# Shaping a minibinder against an AAA family ATPase

The target, an AAA family ATPase from the bacterial candidate phyla: MTTTVKIQLLLQANYIMKLFLTGKPGCGKTTLFLKIISSLDINVSGFYTEEIRKRGVRVGFRIKTFDGRQGVLASISEPTENRIGRYYVDLQTFERIAIPTMKTNAQLYAIDEIGKMEMLSAGFREMLTTLLNSDQNILATVGLRYRNILPSEGMVIEVKPERIDHLRDKVVKILKSG

The starting design, a 74-residue minibinder: MSALEHLVDVAAEIDEEMGRGFRPSVEVLREKLKDVDAKYVEKFLSGFSDDEKSVSRQKFLSALKQVYLESDED

Predicted starting complex, target first:
């Protein structure tokens, strides 16, 4: 038997995938995250983040869901009570958009990112704890400082730009066999 | 046979026992893997505490898959 076939046999035994992508900013965590999801034909719930740029300068972050909702997570120009560096974080918008995606029934829960801004939200932290301890499949990007909260049964993979497509193919193989 | 294939072959035998209720210590896993390439064994065991007395099947399978994901082999 080939290695792939034997790994597939092991996967058929009640495996619950919790996969966490780590690495330095700009390593391609979000790119790999989205490539994995776009290669799947299953029901996915959750959210991802995008930079907002004006004239090449990053001025904020947008949150988007896989069912088409979106909003501004953070900006340099719209004051709120919560600030990280030069960014004002809109936790009310974040919670309104993000938390429902973590309660919706799905085959895979996908989160980009378990990071500094998202972790300001007590509501998100509570839902994340519930999700991480559940029997649900999870794919998430994780800020380097938050590796210690991840479950011991989870896989933690450091993303390197040169390996993104190779890793995507392997992850899809694991998920398709389950 | 490659070192990854050797790890997977031995791991498959262990998993059959775990399907029947076997829950080895890390010490027992290390003994069962003694003839596998040490680089792969250390990568595989890196997900466990050295003094862990009863490894769960989910943790065992996740460690195996993590070695697969991190390898250059397909």
């Amino acid at each position: 038997m080939t290695t792939t076939v034997k790994i597939q046999l092991l996967l058929q035994a009640n495996y619950i995938m919790k996969l966490f992508l780590t690495g330095k900013p700009g390593c391609g965590k979000t790119t790999l995250f989205l490539k994995i999801i776009s290669s799947l034909d299953i029901n996915v719930s959750g959210f991802y983040t995008e930079e907002i740029r004006k004239r090449g300068v990053r001025v904020g972050f947008r949150i988007k869901t896989f069912d088409g909702r979106q909003g501004v997570l953070a900006s340099i120009s719209e004051p709120t009570e919560n600030r990280i560096g030069r960014y004002y974080v809109d936790l009310q918008t974040f919670e309104r958009i993000a938390i429902p995606t973590m309660k919706t029934n799905a085959q895979l829960y996908a989160i980009d990112e378990i990071g500094k801004m998202e972790m300001l939200s007590a509501g998100f932290r509570e839902m994340l704890t519930t999700l991480l301890n559940s029997d649900q499949n999870i794919l998430a990007t994780v800020g380097l400082r938050y590796r210690n909260i991840l479950p011991s049964e989870g896989m933690v993979i450091e993303v390197k730009p040169e390996r993104i497509d190779h890793l995507r193919d392997k992850v899809v193989k694991i998920l398709k066999s389950g | 046979m490659s070192a990854l294939e050797h790890l997977v072959d031995v791991a498959a035998e262990i998993d059959e026992e775990m399907g029947r209720g076997f829950r080895p210590s890390v010490e027992v896993l290390r003994e069962k893997l003694k003839d596998v390439d040490a680089k792969y064994v250390e990568k595989f065991l890196s997900g466990f505490s050295d003094d862990e007395k009863s490894v769960s099947r989910q943790k065992f399978l996740s460690a195996l898959k993590q070695v697969y994901l991190e390898s250059d082999e397909d």

The site brought together the target's N-terminal helix, a loop carrying Y15 and I16, a loop and strand spanning S152 to I157, and a helix bearing R163, K170 and I174. The binder met it mainly through helix 4, helped by helix 1 and the C-terminal tail. Every structure and binding outcome here came from computation rather than experiment.

Each variant was made from, and compared with, the best binder so far, called the reference.

## Variant 1

The first variant modeled had E to L at position 5, D to A at position 15 and K to R at position 65, and it appeared to impair binding. In the reference, K65 lay against target L11, Y15 and I174, while E5 and D15 only grazed the target. The variant could not be placed reliably, so no new contacts explained the loss.

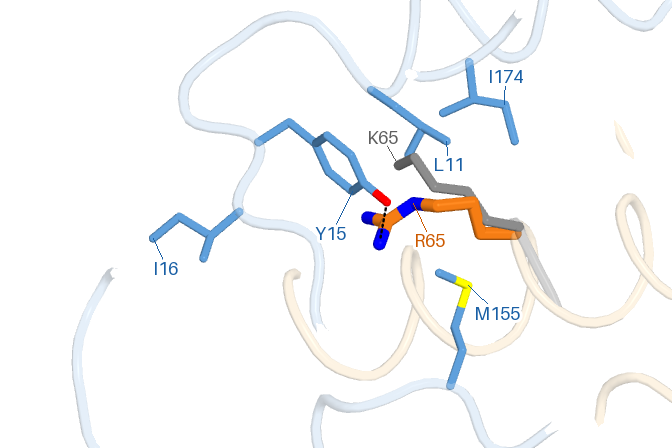
K to R at binder position 65 near target L11, Y15 and I174, with the old side chain gray, the new one orange and target residues blue. In every panel, a dashed line is a polar contact in that particular model; the text follows the consensus of the predictions, so the two can differ.

## Variant 2

The binder bearing D to S at position 72 and E to D at position 73 was predicted to fall far short of the reference. The backbone of E73 had hydrogen-bonded to target K170, and D72 had sat loosely beside target R163, H166 and K170. Removing an acid near this basic patch may have hurt, but no dependable structure emerged to check that.

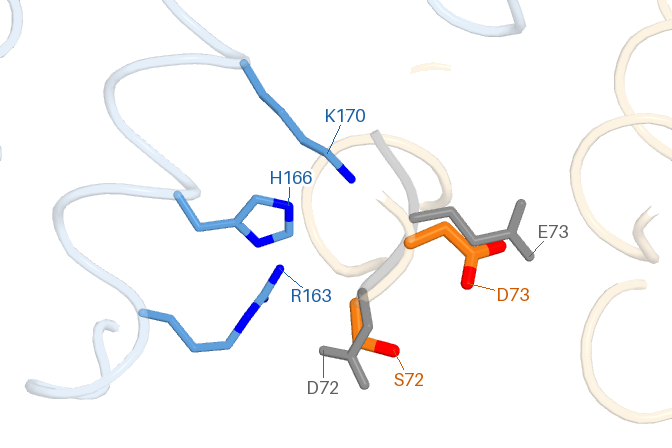
D to S at binder position 72 and E to D at position 73, with target R163, H166 and K170.

## Variant 3

Introducing Q to N at position 58 and K to L at position 65 gave much tighter predicted binding. N58 kept the hydrogen bond to the backbone of target I16 and added packing against that residue. L65 retained target L11, Y15 and I174 as neighbors and also reached M155. Leucine plausibly suited this greasy pocket better than a charged lysine, though neither replacement was tested alone. This became the reference.

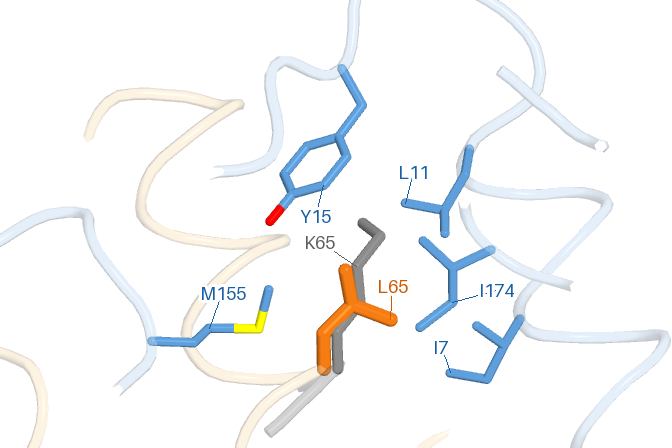
K to L at binder position 65, among target I7, L11, Y15, M155 and I174.

## Variant 4

With E to S at position 5 and S to M at position 62, the modeled interface became weaker. S5 gained a hydrogen bond to target K6. M62 traded serine's hydrogen bonds, to target Y15 and the E153 backbone, for packing against target Y15, M17 and M155. Binder N58, L61 and L65 all lost touch with target Y15, suggesting that the arrangement around that ring had been disturbed.

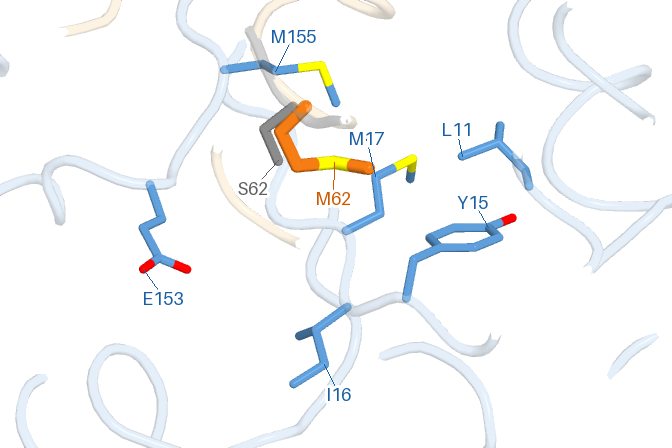
S to M at binder position 62, with target Y15, M17, E153 and M155.

## Variant 5

After L to V at position 69 and E to R at position 70, predicted binding went down sharply. L69 had spanned target M155, I157, K170 and I174, whereas the shorter valine reached only M155. R70 exchanged contact with target I157 for a hydrogen bond to the V156 backbone, and the backbones of binder residues 69 and 71 let go of target R163. Lost nonpolar packing probably contributed.

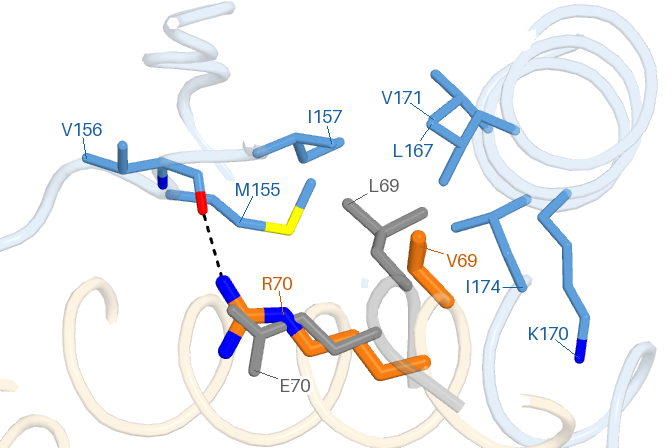
L to V at binder position 69 and E to R at position 70, with target M155, V156, I157 and I174.

## Variant 6

Modeled next were L to V at position 61 and E to A at position 70, which appeared to weaken binding. V61 still met target Y15 but no longer reached L11, and A70 merely brushed target I157, where glutamate had rested. Both side chains had shrunk, and new hydrogen bonds to target Q12 and H166 apparently did not compensate.

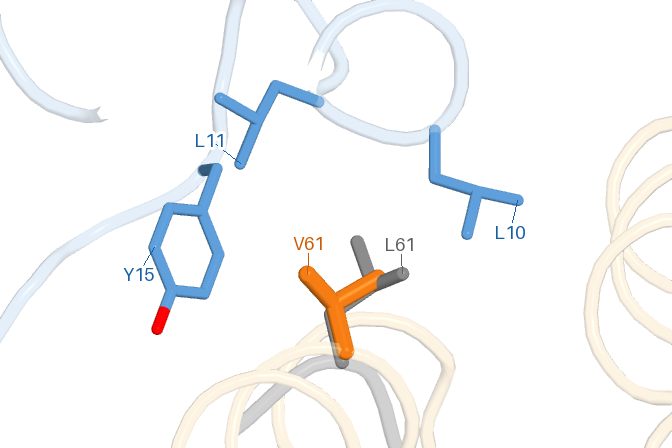
L to V at binder position 61, beside target L10, L11 and Y15.

## Variant 7

The binder carrying V to Y at position 8, N to W at position 58 and S to E at position 71 underperformed the reference in the predictions. Both aromatic rings found partners: target T3, T4 and I7 for Y8, and target Y15, I16 and E153 for W58. However, position 58 lost its hydrogen bond to target I16, position 71 its bond to target R163, and binder D9 its salt bridge to target K6. Added bulk seemed a poor exchange for these polar links.

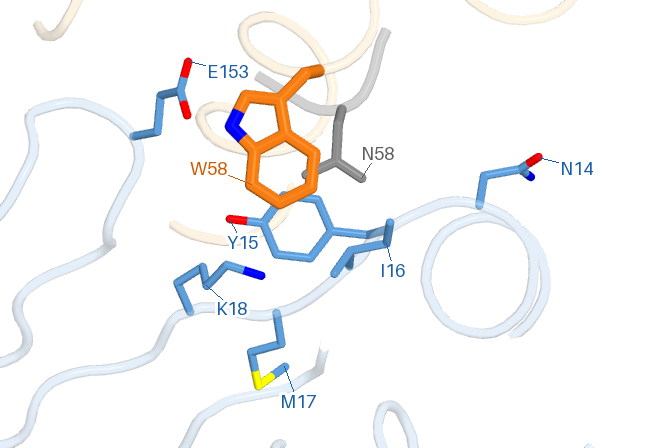
N to W at binder position 58, with target Y15, I16 and E153.

## Variant 8

Introducing A to P at position 38, S to D at position 62 and Q to K at position 66 left predicted binding about steady. P38 had no lasting contact with the target. D62 kept the hydrogen bond to target Y15 and switched backbone partners from E153 to G154. K66 still bonded to the backbone of target V156 but lost I157. Gains and losses may have canceled, and the reference stayed.

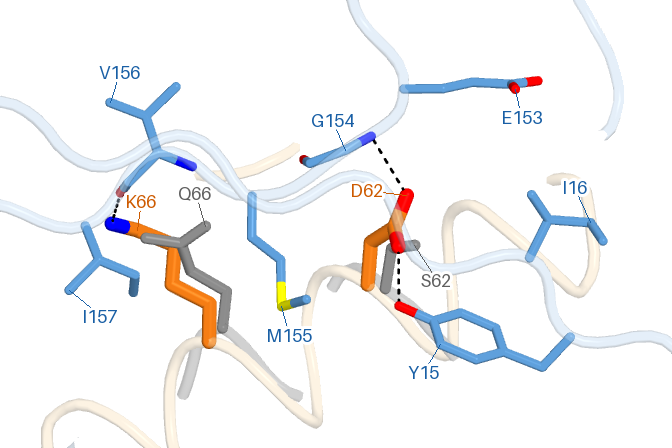
S to D at binder position 62 and Q to K at position 66, with target Y15, G154, V156 and I157.

## Variant 9

With E to D at position 5, V to A at position 8 and Y to F at position 68, the computed interface weakened. D5 gained hydrogen bonds to target T3, and A8 kept valine's partners. F68 remained well surrounded but lacked the hydroxyl to bond with target T4. Packing by binder L65 and L69 also thinned, and Q66 lost its bond to target V156, so the hydroxyl was only one possible cause.

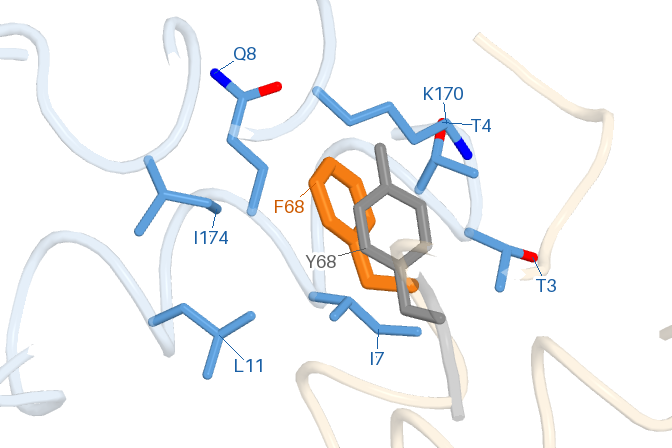
Y to F at binder position 68, among target T4, I7, K170 and I174.

## Variant 10

Following N to G at position 58 and K to A at position 59, predicted binding went down. Glycine gave up asparagine's packing against target Y15 and I16, along with the hydrogen bond to the latter's backbone. Alanine largely withdrew from target S152 and E153. Glycine's flexibility may also have made helix 4 less stable.

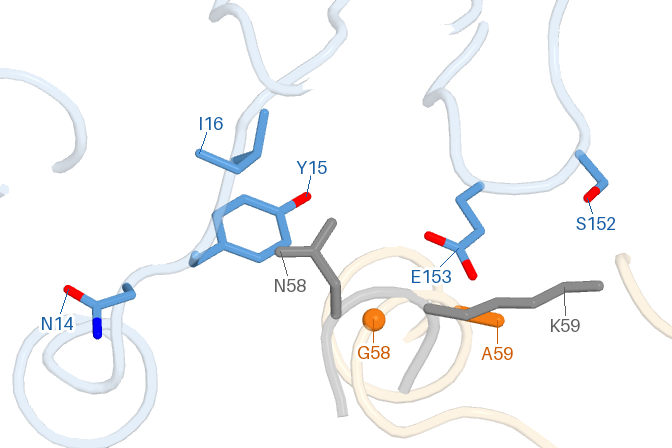
N to G at binder position 58 and K to A at position 59, with target Y15, I16, S152 and E153.

## Variant 11

This model combined L to E at position 65 with L to M at position 69, and it appeared to impair binding severely. The leucines had together covered target L11, Y15, M155, I157 and I174. Burying a carboxylate there would probably be costly, but the variant's placement was too uncertain to show what either new side chain did.

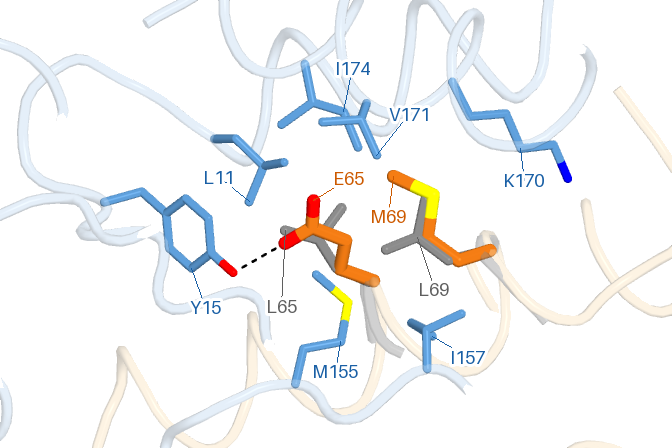
L to E at binder position 65 and L to M at position 69, with target L11, Y15, M155, I157 and I174.

## Variant 12

The binder with D to P at position 9, D to Y at position 15 and L to N at position 65 was predicted to do far worse than the reference. Proline removed the salt bridge to target K6 and may have strained helix 1. The new tyrosine touched target L10, as aspartate had. N65 lost target L11 and Y15, consistent with a pocket that preferred a nonpolar occupant.

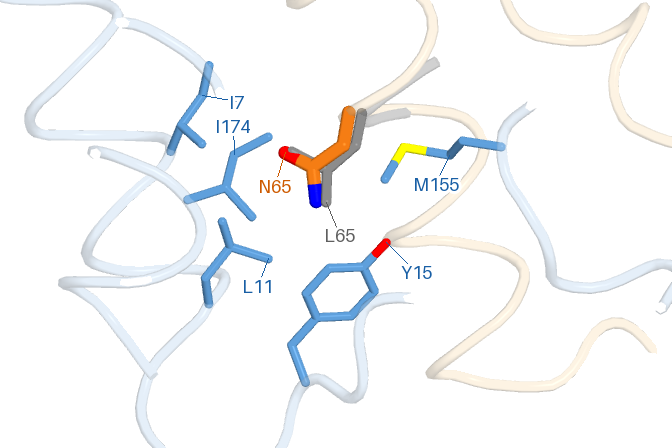
L to N at binder position 65, among target L11, Y15, M155 and I174.

## Variant 13

Introducing E to S at position 27, A to P at position 38 and S to D at position 62 produced tighter predicted binding. Of these, only D62 steadily touched the target, hydrogen-bonding to Y15 and to the backbone of G154 instead of E153. Binder R57 also gained a bond to the backbone of target L10.

Variant 8 had shared P38 and D62 without improving, so either K66 had offset a benefit or S27 helped indirectly. The contacts did not settle which. This became the reference.

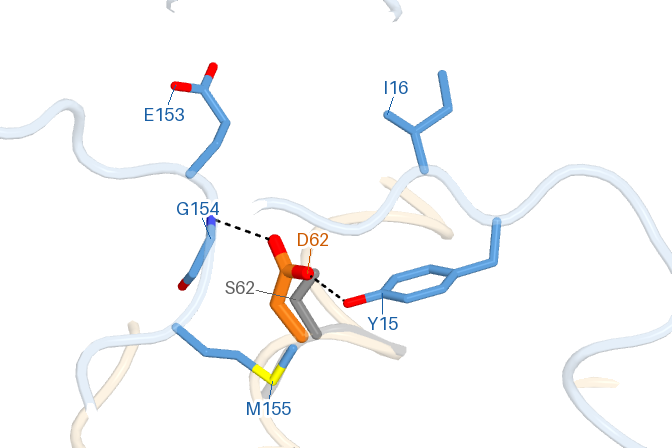
S to D at binder position 62, with target Y15, E153 and G154.

## Variant 14

With E to K at position 5 and D to V at position 15, the modeled interface became weaker. In the current reference, E5 formed a salt bridge with target K6. Lysine removed it and put a like charge nearby, a plausible reason for the decline. V15 simply preserved aspartate's contact with target L10.

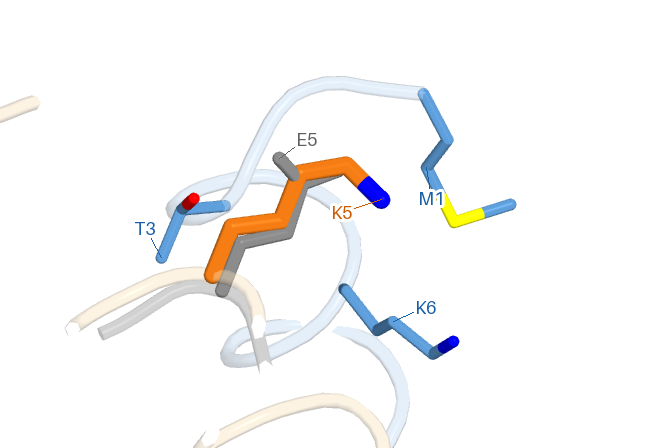
E to K at binder position 5, near target M1, T3 and K6.

## Variant 15

After R to Q at position 20 and N to Q at position 58, predicted binding stayed roughly put. Position 20 made no persistent target contact either way. Q58, like asparagine, leaned on target Y15 and bonded to the I16 backbone. Either amide seemed to serve, hinting that L65 had mattered more in variant 3. The reference was unchanged.

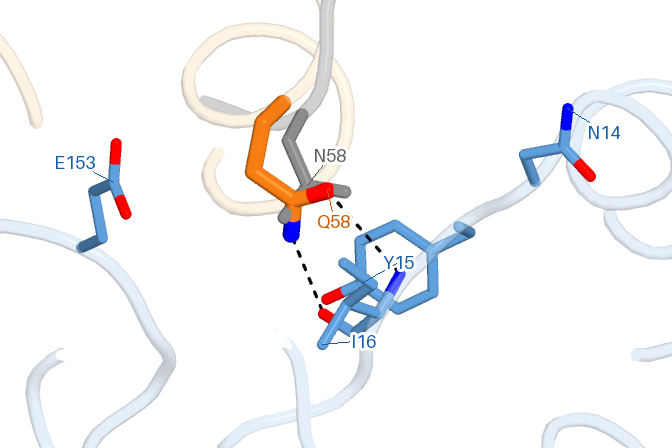
N to Q at binder position 58, beside target Y15 and I16.

## Variant 16

Modeled here were D to Y at position 62 and E to D at position 70, which appeared to damage binding greatly. Y62 spread across target Y15 and E153 to M155, and bonded to the backbones of target I16 and E153. But aspartate's bonds to target Y15 and G154 vanished, and binder N58 lost its hold on target Y15 and I16, perhaps crowded out by the ring. A new bond from the D70 backbone to target R163 did not rescue the variant.

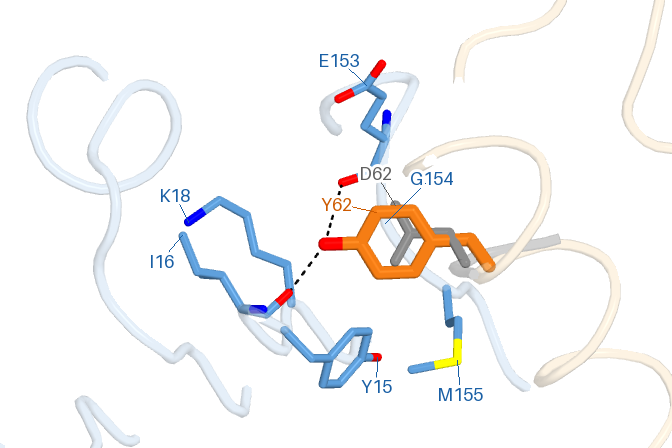
D to Y at binder position 62, with target Y15, I16, E153, G154 and M155.

## Variant 17

The binder bearing R to S at position 20 and L to M at position 61 outperformed the reference in the predictions. Where L61 had met only target Y15, the longer, flexible methionine also reached L10 and L11, although binder L65 lost contact with that last residue. S20 stayed off the interface, making M61 the likelier, though unproven, contributor. Both replacements were kept.

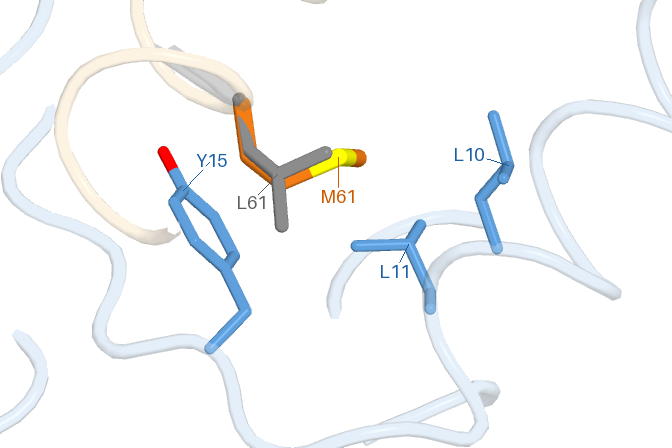
L to M at binder position 61, beside target L10, L11 and Y15.

## The final design

Variant 17 was the best overall, with far better predicted binding than the start: MSALEHLVDVAAEIDEEMGSGFRPSVSVLREKLKDVDPKYVEKFLSGFSDDEKSVSRNKFMDALLQVYLESDED

It carried N58 and L65 from variant 3, S27, P38 and D62 from variant 13, and its own S20 and M61.

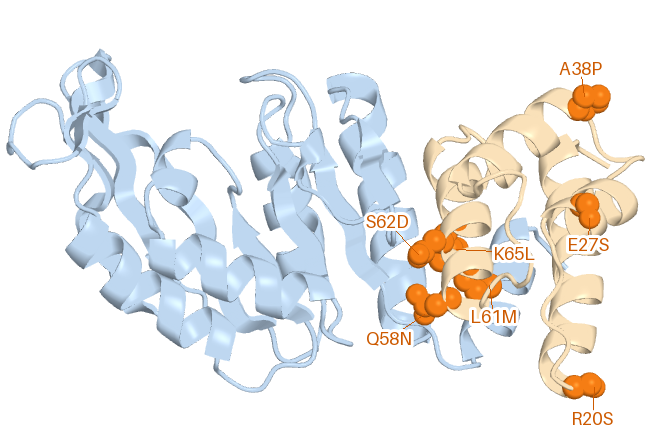
The final complex, with the target pale blue, the binder pale orange and side chains that differ from the start as orange spheres.

## What this target wants from a binder

The predictions favored a nonpolar core on binder helix 4: methionine at 61 against target L10, L11 and Y15, and leucines at 65 and 69 over the surface around target M155 and I174. Tyrosine at 68 added both packing and a hydrogen bond to target T4.

Around that core, they favored polar side chains that could bond to the target's backbone: an amide at 58 for target I16, a compact aspartate or serine at 62 for the loop at target E153 and G154, and glutamine at 66 for target V156. Acids at binder positions 5 and 9 complemented target K6, while the tail offered its backbone and D72 to the patch of target R163, H166 and K170.

Since replacements always came in groups, the warnings are inferences. The predictions disfavored charged or polar residues at binder position 65, valine at 61 or 69, bulky residues at 62, glycine or tryptophan at 58, lysine at 5 and proline at 9. Larger side chains seemed useful where they extended nonpolar packing, and costly where they displaced hydrogen bonds.